# Nanobody variants against a Brevundimonas DUF3617 domain-containing protein

Target sequence: MRTIMIGLAMAVLATQAAAQNQTAGFFAFRGEGERGWEATCTLQRVGGRTLQREMTGPRDAQQVIAARSIIGGRCEFRASTTGPLTLEFDDTRFQCPFTSPPGTCGTVIAAGQSGAFDVRIRN

Starting nanobody, numbered sequentially along the chain: QLQLVESGGGLVQAGGSLRLSCTASGSGPPNGWFRQGPGKEREFVASISLIGGSTYYVDSVKGRFTISRDNAKNTLYLQMNSLKSEDTAVYYCAANAGFHGEDGPHWGKGTRVTVSS

Structure prediction before any mutation:
Amino acid sequence: MRTIMIGLAMAVLATQAAAQNQTAGFFAFRGEGERGWEATCTLQRVGGRTLQREMTGPRDAQQVIAARSIIGGRCEFRASTTGPLTLEFDDTRFQCPFTSPPGTCGTVIAAGQSGAFDVRIRN
Amino acid sequence: QLQLVESGGGLVQAGGSLRLSCTASGSGPPNGWFRQGPGKEREFVASISLIGGSTYYVDSVKGRFTISRDNAKNTLYLQMNSLKSEDTAVYYCAANAGFHGEDGPHWGKGTRVTVSS
């Protein structure tokens, strides 16, 4: 099954024992807030590659950090001094870092506040 | 300080409708509804994601209840239709509070819904 799928991701690719043993998922982390907020994620991709991605907002549109084949990482963020930052995390494959009602994974960060979380695969 | 105020509860006949509201002051919008019936533990009813607006419901209320929010008013709603006696409970709204395991959810005082047969 995965060998057939490998034609996609490793189209190019060869299956290797170390890569096959790693659990990975689609990472998506969204932010929305007043101009001046920011978030940075350092993500670990299957196979050992590290990605660093940033998002920062104009106030009118959500921004997203998204990446495939992620096994872990860490994100840091800071709300604008002028307003709150709303954050939403796709916890399909990763542990939700926030206290949220079932079916959701997100939080609101007060103006001027900052925080961080580790990206961890669900068991 | 975060304060959550639920309203809209009351006595209603089976088959009737009510709309609950929850207004937050101080922090971000509430995004979940829970309820506690007589002699039962608090149970999840409905939630809405903060950005994407995706909704989730416990099976017993699917098709009858609709969660929504008005971001301009920092208010969460629960439209309850086709009410049944089993929906009798104190309804609570909830808001996210910090990081996982840090603060726990914030709860309102609740609003009582009684469905008479």
């Amino acid at each position: 099954m995965r060998t057939i799928m490998i034609g996609l991701a490793m189209a190019v690719l060869a299956t290797q024992a170390a890569a096959q043993n790693q659990t990975a998922g689609f990472f998506a982390f969204r932010g929305e807030g007043e101009r001046g907020w920011e978030a940075t994620c350092t993500l670990q991709r299957v196979g050992g590659r590290t990605l660093q991605r940033e998002m920062t907002g104009p106030r009118d549109a959500q921004q997203v950090i998204a990446a495939r084949s992620i096994i872990g990482g860490r994100c840091e963020f800071r709300a604008s001094t002028t307003g709150p930052l709303t954050l939403e995390f796709d916890d399909t494959r990763f542990q939700c870092p926030f206290t949220s009602p079932p079916g959701t994974c997100g939080t609101v960060i007060a103006a001027g506040q900052s925080g961080a979380f580790d990206v961890r695969i669900r068991n | 300080q975060l304060q959550l105020v639920e309203s809209g509860g009351g006595l209603v006949q089976a088959g009737g409708s009510l709309r609950l509201s929850c207004t937050a002051s101080g922090s971000g919008p509430p995004n979940g509804w829970f309820r506690q019936g007589p002699g039962k533990e608090r149970e999840f009813v409905a939630s809405i994601s903060l950005i994407g607006g995706s909704t989730y419901y416990v099976d017993s209320v699917k098709g009858r209840f609709t969660i929504s929010r008005d971001n301009a008013k920092n208010t969460l709603y629960l439209q309850m239709n086709s009410l049944k006696s089993e929906d009798t409970a104190v309804y609570y709204c909830a808001a996210n509070a910090g990081f996982h395991g840090e603060d726990g959810p914030h709860w309102g005082k609740g609003t009582r819904v009684t469905v008479s047969s």

All structures and changes in binding described here were computed, not measured.

## Mutant 1: L50W, G101L

L50W with G101L was predicted to bind worse than the start. Binder Leu50 had rested against target Thr86, Gly106 and Thr107, and the binder's Gly101 backbone had hydrogen-bonded to target Thr99. The mutant could not be placed reliably, perhaps because one or both larger side chains did not fit.

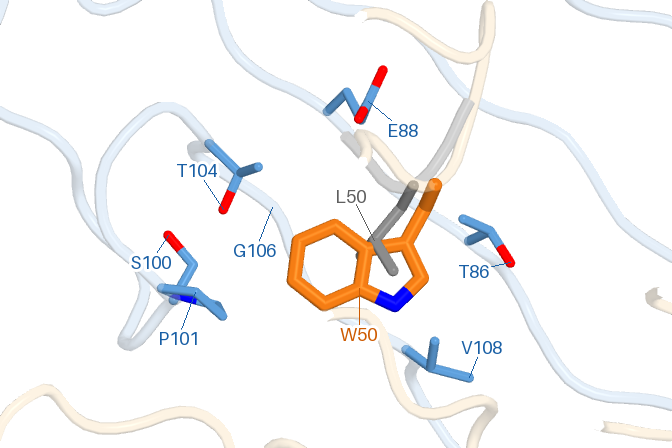
L50W, with the old side chain gray, the new one orange and target residues, including Thr86 and Gly106, blue. The close-ups each come from a single predicted structure, whose polar contacts are dashed; some don't hold up in repeat predictions, and the text doesn't count them.

## Mutant 2: N31V, G32V

N31V with G32V scored above the start and became the running best. Binder residue 31 moved from target Pro101 to Thr104, while Val32 covered both, plausibly adding nonpolar contact. Binder Leu50 gained a backbone hydrogen bond to target Glu88, although binder Phe44 and Ser47 let go of target Pro102.

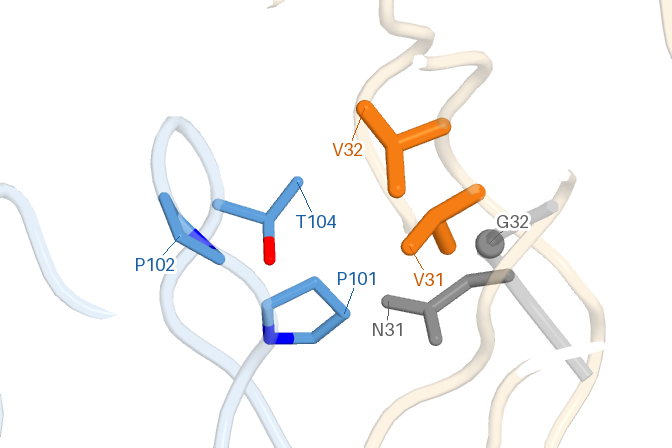
N31V and G32V beside target Pro101, Pro102 and Thr104.

## Mutant 3: V32G, H100G, P105V

The modelled interface deteriorated with V32G, H100G and P105V. The glycines removed binder Val32's packing and the hydrogen bond from binder His100 to the target's Ser114 backbone. Binder Val105 kept target Ser100 and Pro101 but lost Thr99. Any of these losses could have contributed.

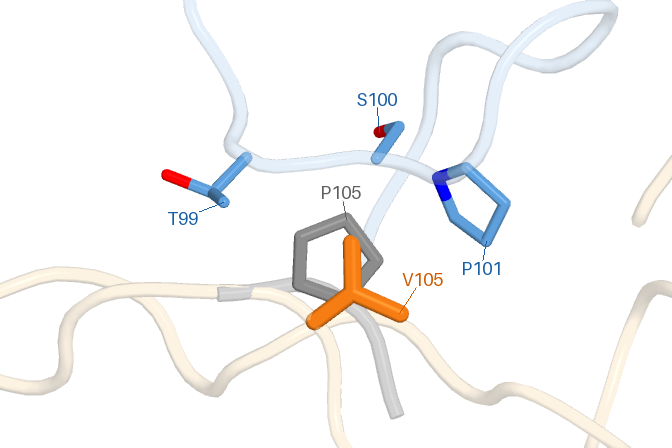
P105V near target Thr99, Ser100 and Pro101.

## Mutant 4: P29Y, F99H

P29Y with F99H gave a large predicted loss. Binder Tyr29 reached target Val108, but binder His99 retained only target Phe77 and Ile109, giving up Phe98, Thr107 and Gly115. A smaller, more polar ring probably suited this largely hydrophobic patch less well, though neither edit was tested alone.

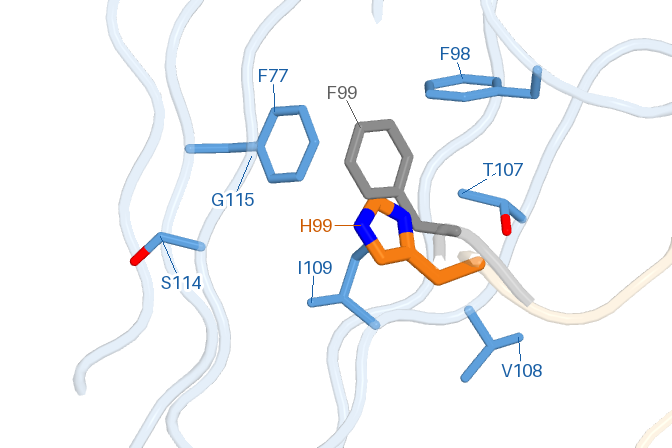
F99H among target Phe77, Phe98 and Ile109.

## Mutant 5: V32G, G98Y, P105V

Together, V32G, G98Y and P105V brought a predicted gain and were carried forward. The pose shifted. Where binder Gly98 had only grazed the target, Tyr98 lay against target Phe77, Thr107, Ile109 and Gly115 and formed main-chain hydrogen bonds with Val108 and Ala110. The other two edits shed contacts and had also appeared in mutant 3, which points to the tyrosine without isolating it.

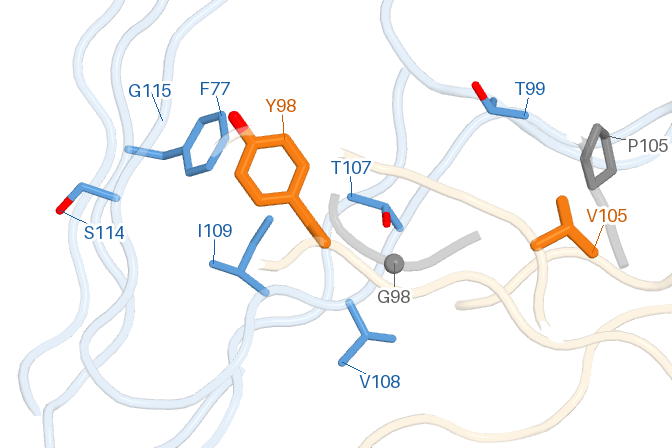
G98Y and P105V with target Phe77, Thr99 and Ile109.

## Mutant 6: I48N, D103L

I48N with D103L scored far below the running best, and no dependable pose emerged. Binder Asp103 had hydrogen-bonded to target Thr99, which a leucine side chain cannot do. Binder Ile48 had hardly met the target, so any harm there may have involved the nanobody's own fold.

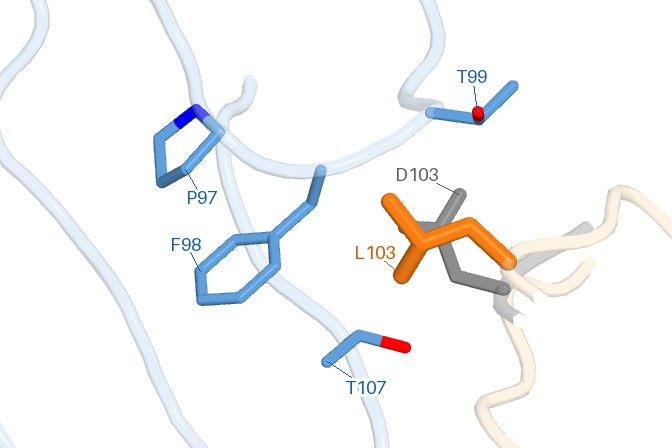
D103L beside target Phe98, Thr99 and Thr107.

## Mutant 7: P29W, L50S, I51Y

The combination of P29W, L50S and I51Y was predicted to bind far worse, with its placement uncertain. Binder Leu50 had covered target Thr86 and Gly106 through Val108, while binder Ile51 had nestled among target Arg30, Gly31, Gln62, Thr86 and Glu88. Serine may have been too small for its site, or tyrosine too bulky.

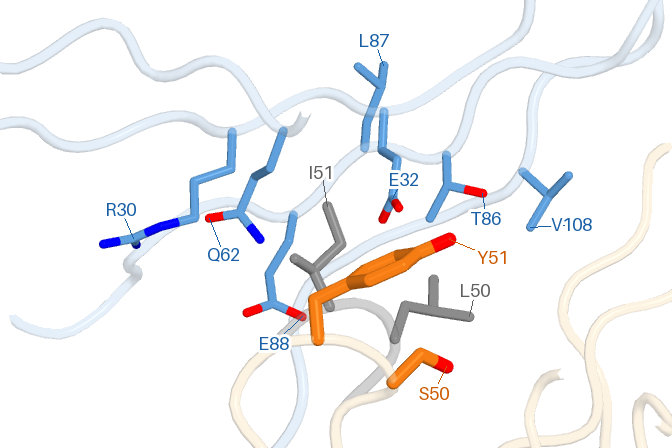
I51Y and L50S overlaid on the earlier pose, near target Arg30, Thr86 and Glu88.

## Mutant 8: V31N, G52S, Y98F

A large predicted loss followed V31N, G52S and Y98F. Previously, binder Val31 had touched target Pro101, the binder's Gly52 backbone had bonded to target Glu88, and binder Tyr98 had occupied the patch around target Phe77. With no trustworthy new pose, the contacts could not explain the loss.

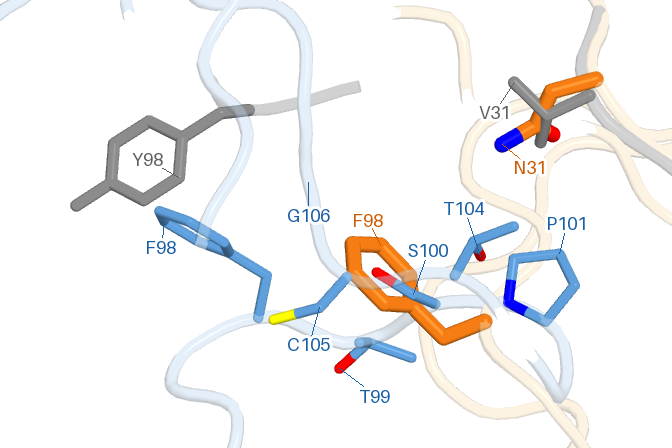
Y98F and V31N superimposed on the earlier pose, with target Phe98, Thr99 and Pro101.

## Mutant 9: I51L, G52S, H100F

With I51L, G52S and H100F, the design scored below the running best. Binder Leu51 added target Glu32, and binder Ser52 added a hydrogen bond to target Glu88. However, binder residue 100 lost its backbone bond to target Gln113, as did binder Tyr98 to target Val108. The losses may have outweighed the additions.

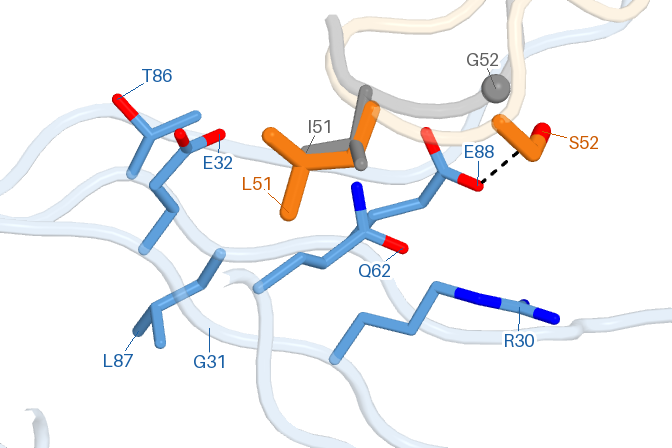
I51L and G52S near target Arg30, Glu32 and Glu88.

## Mutant 10: V31N, A97R

The modelled interface improved with V31N and A97R, making this the running best. Binder Asn31 stayed on target Pro101, and binder Arg97 leaned on target Val108, which alanine had scarcely reached. New hydrogen bonds joined binder Asn96 to target Thr99 and binder Tyr98 to target Thr107. Arginine's long aliphatic stem may have helped, but its share was not separated from that of V31N.

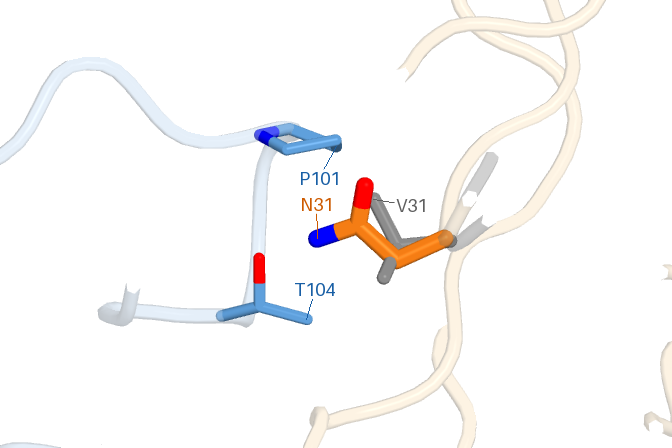
V31N beside target Pro101 and Thr104.

## Mutant 11: S49Y, Y98V, D103A

The mutant carrying S49Y, Y98V and D103A was predicted to bind much worse and had no reliable pose. Binder Ser49 had hydrogen-bonded to target Glu88, and binder Asp103 to target Thr99 and Thr107. Replacing both while removing the binder's Tyr98 ring probably disturbed polar and nonpolar contacts at once.

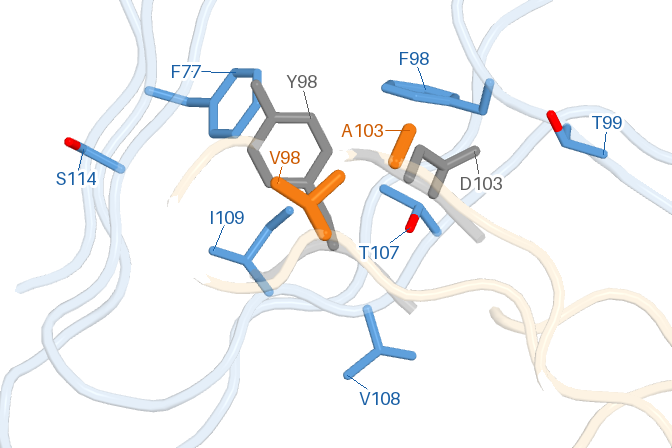
Y98V and D103A with target Phe77, Thr99 and Thr107.

## Mutant 12: L50T, F99W

L50T with F99W scored far below the running best, leaving the binding mode unresolved. Threonine may have been too short to replace binder Leu50 against target Thr86, Gly106 and Thr107. Binder Phe99 by now sat on target Ala110 and Gln113, where tryptophan may have fitted poorly.

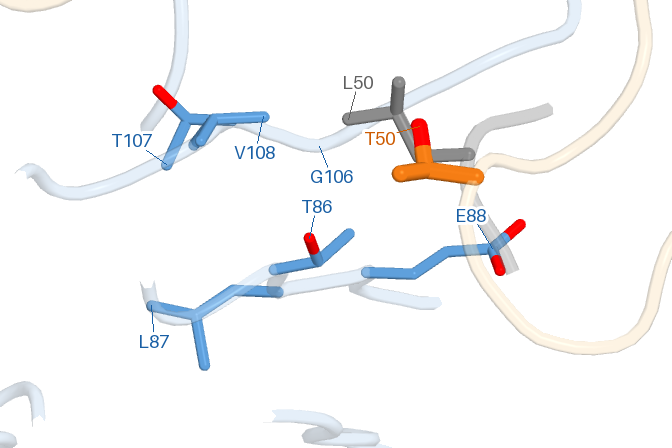
L50T near target Thr86, Gly106 and Thr107.

## Mutant 13: L50W, Y98F

The modelled interface deteriorated sharply with L50W and Y98F. Binder Trp50 merely brushed target Thr86, losing leucine's packing and its backbone bond to target Glu88. Binder Phe98 still paired with the target's main chain, but packed only against target Ile109. The missing hydroxyl could have mattered, or tryptophan could have displaced the binder.

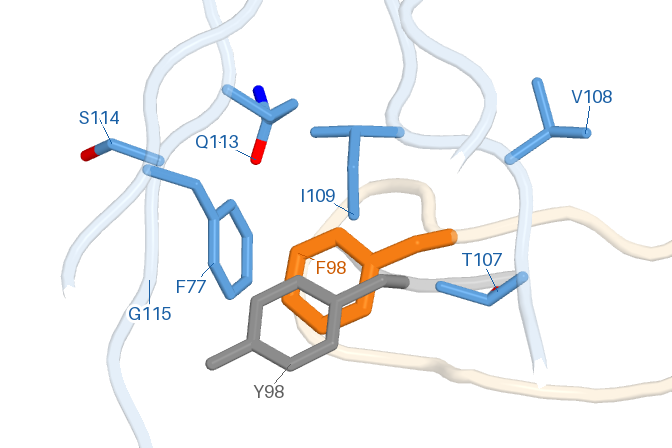
Y98F among target Phe77, Val108 and Ile109.

## Mutant 14: L50K, Y98I

L50K with Y98I produced a large predicted loss, and the complex could not be modelled with confidence. Lysine put a charge where binder Leu50 had packed against target Thr86 and Gly106. Isoleucine removed the flat ring that had met target Phe77 and Ile109. Either could have been responsible.

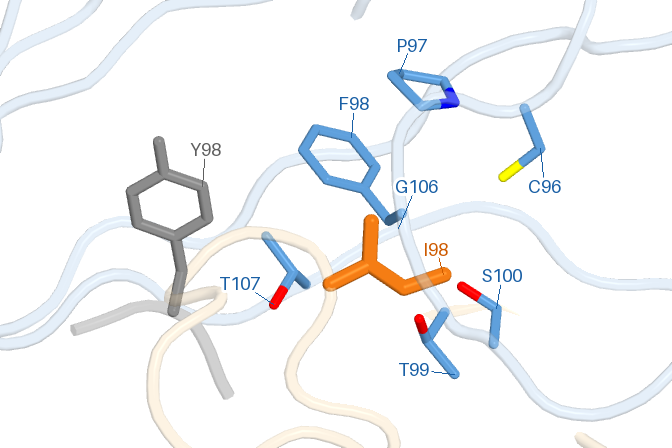
Y98I overlaid on the earlier pose, with target Phe98, Thr99 and Thr107.

## Mutant 15: R97G, F99W

Predicted binding was far worse with R97G and F99W. Binder Gly97 gave up target Val108. Binder residue 99 moved from target Ala110 and Gln113 to Phe77, Phe98 and Ile109, while binder Tyr98 lost target Phe77 and its bond to Thr107. The tryptophan may have competed with the tyrosine for the same patch.

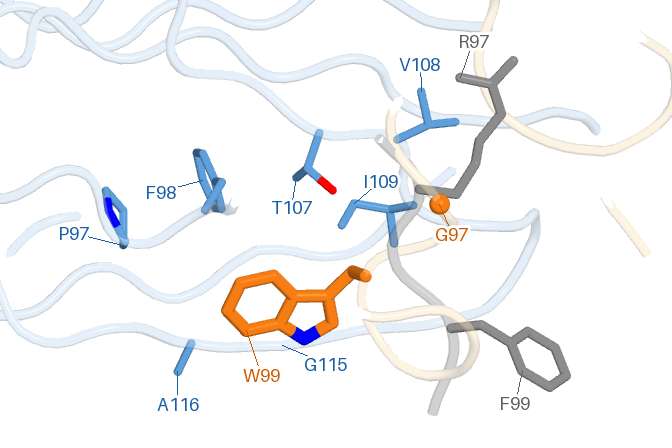
F99W and R97G near target Phe98, Val108 and Ile109, with the old binder laid onto the new pose.

## Mutant 16: G32D, F99M

G32D with F99M scored far below the running best and yielded no credible pose. Aspartate introduced a charge near target Pro101, a nonpolar neighbour that had accommodated valine in mutant 2. Methionine removed the binder's ring from target Ala110 and Gln113. Both were plausible causes.

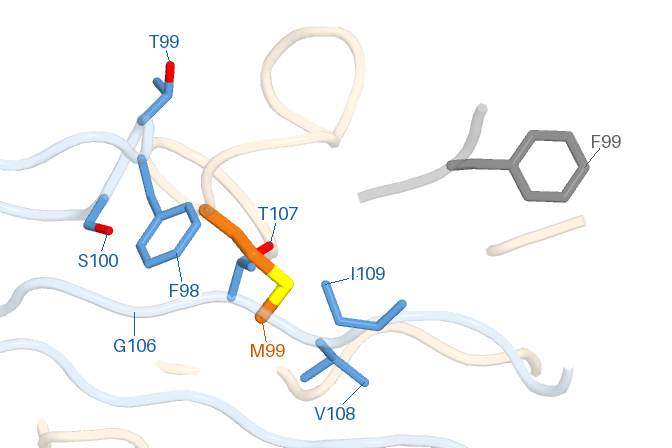
F99M superimposed on the earlier pose, with target Phe98, Thr107 and Ile109.

## Mutant 17: S49N, R97F, D103S

S49N, R97F and D103S left predicted binding about unchanged and were not kept. Binder Asn49 traded a hydrogen bond to target Glu88 for packing against Glu88 and Thr104. Binder Phe97 exchanged target Val108 for a backbone bond to Thr107. Binder Ser103 still touched target Phe98 and hydrogen-bonded to Thr99, suggesting that a small polar residue could stand in for aspartate.

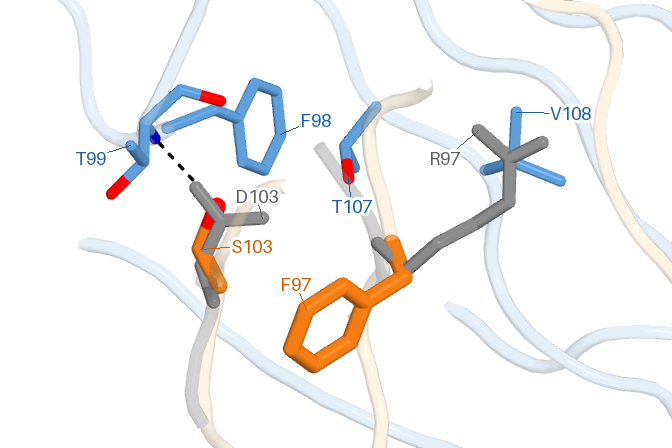
D103S and R97F beside target Phe98, Thr99, Thr107 and Val108.

## The final design

Mutant 10 was the best overall, with a confidently modelled interface, and was predicted to bind far better than the start. It carried A97R, G98Y and P105V, positions 31 and 32 having returned to their starting residues.

Final sequence: QLQLVESGGGLVQAGGSLRLSCTASGSGPPNGWFRQGPGKEREFVASISLIGGSTYYVDSVKGRFTISRDNAKNTLYLQMNSLKSEDTAVYYCAANRYFHGEDGVHWGKGTRVTVSS

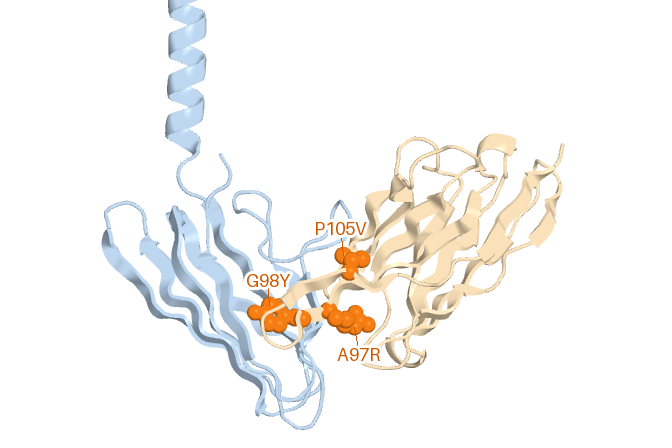
The final complex, with the target pale blue, the binder pale orange and side chains that differ from the start as orange spheres.

## What the predictions favor

Every mutant combined edits, so preferences at single positions are inferences. The predictions favored binder Tyr98 against target Phe77, Thr107, Ile109 and Gly115, its backbone paired with the target strand, and binder Phe99 alongside. They also favored medium-sized aliphatic side chains, Leu50 and Ile51, around target Thr86, with the backbone of binder residues 50 to 52 bonding to target Glu88.

Polar support came from binder Asn96, which was never varied, and from a hydrogen-bonding residue at binder position 103, aspartate or serine, facing target Thr99. Binder position 97 accommodated arginine or phenylalanine.

The predictions argue against replacing binder Leu50, Ile51, Tyr98 or Phe99, since every mutant that did so scored lower, even with a similar side chain. They also disfavored combinations that put nonpolar leucine or alanine at binder position 103.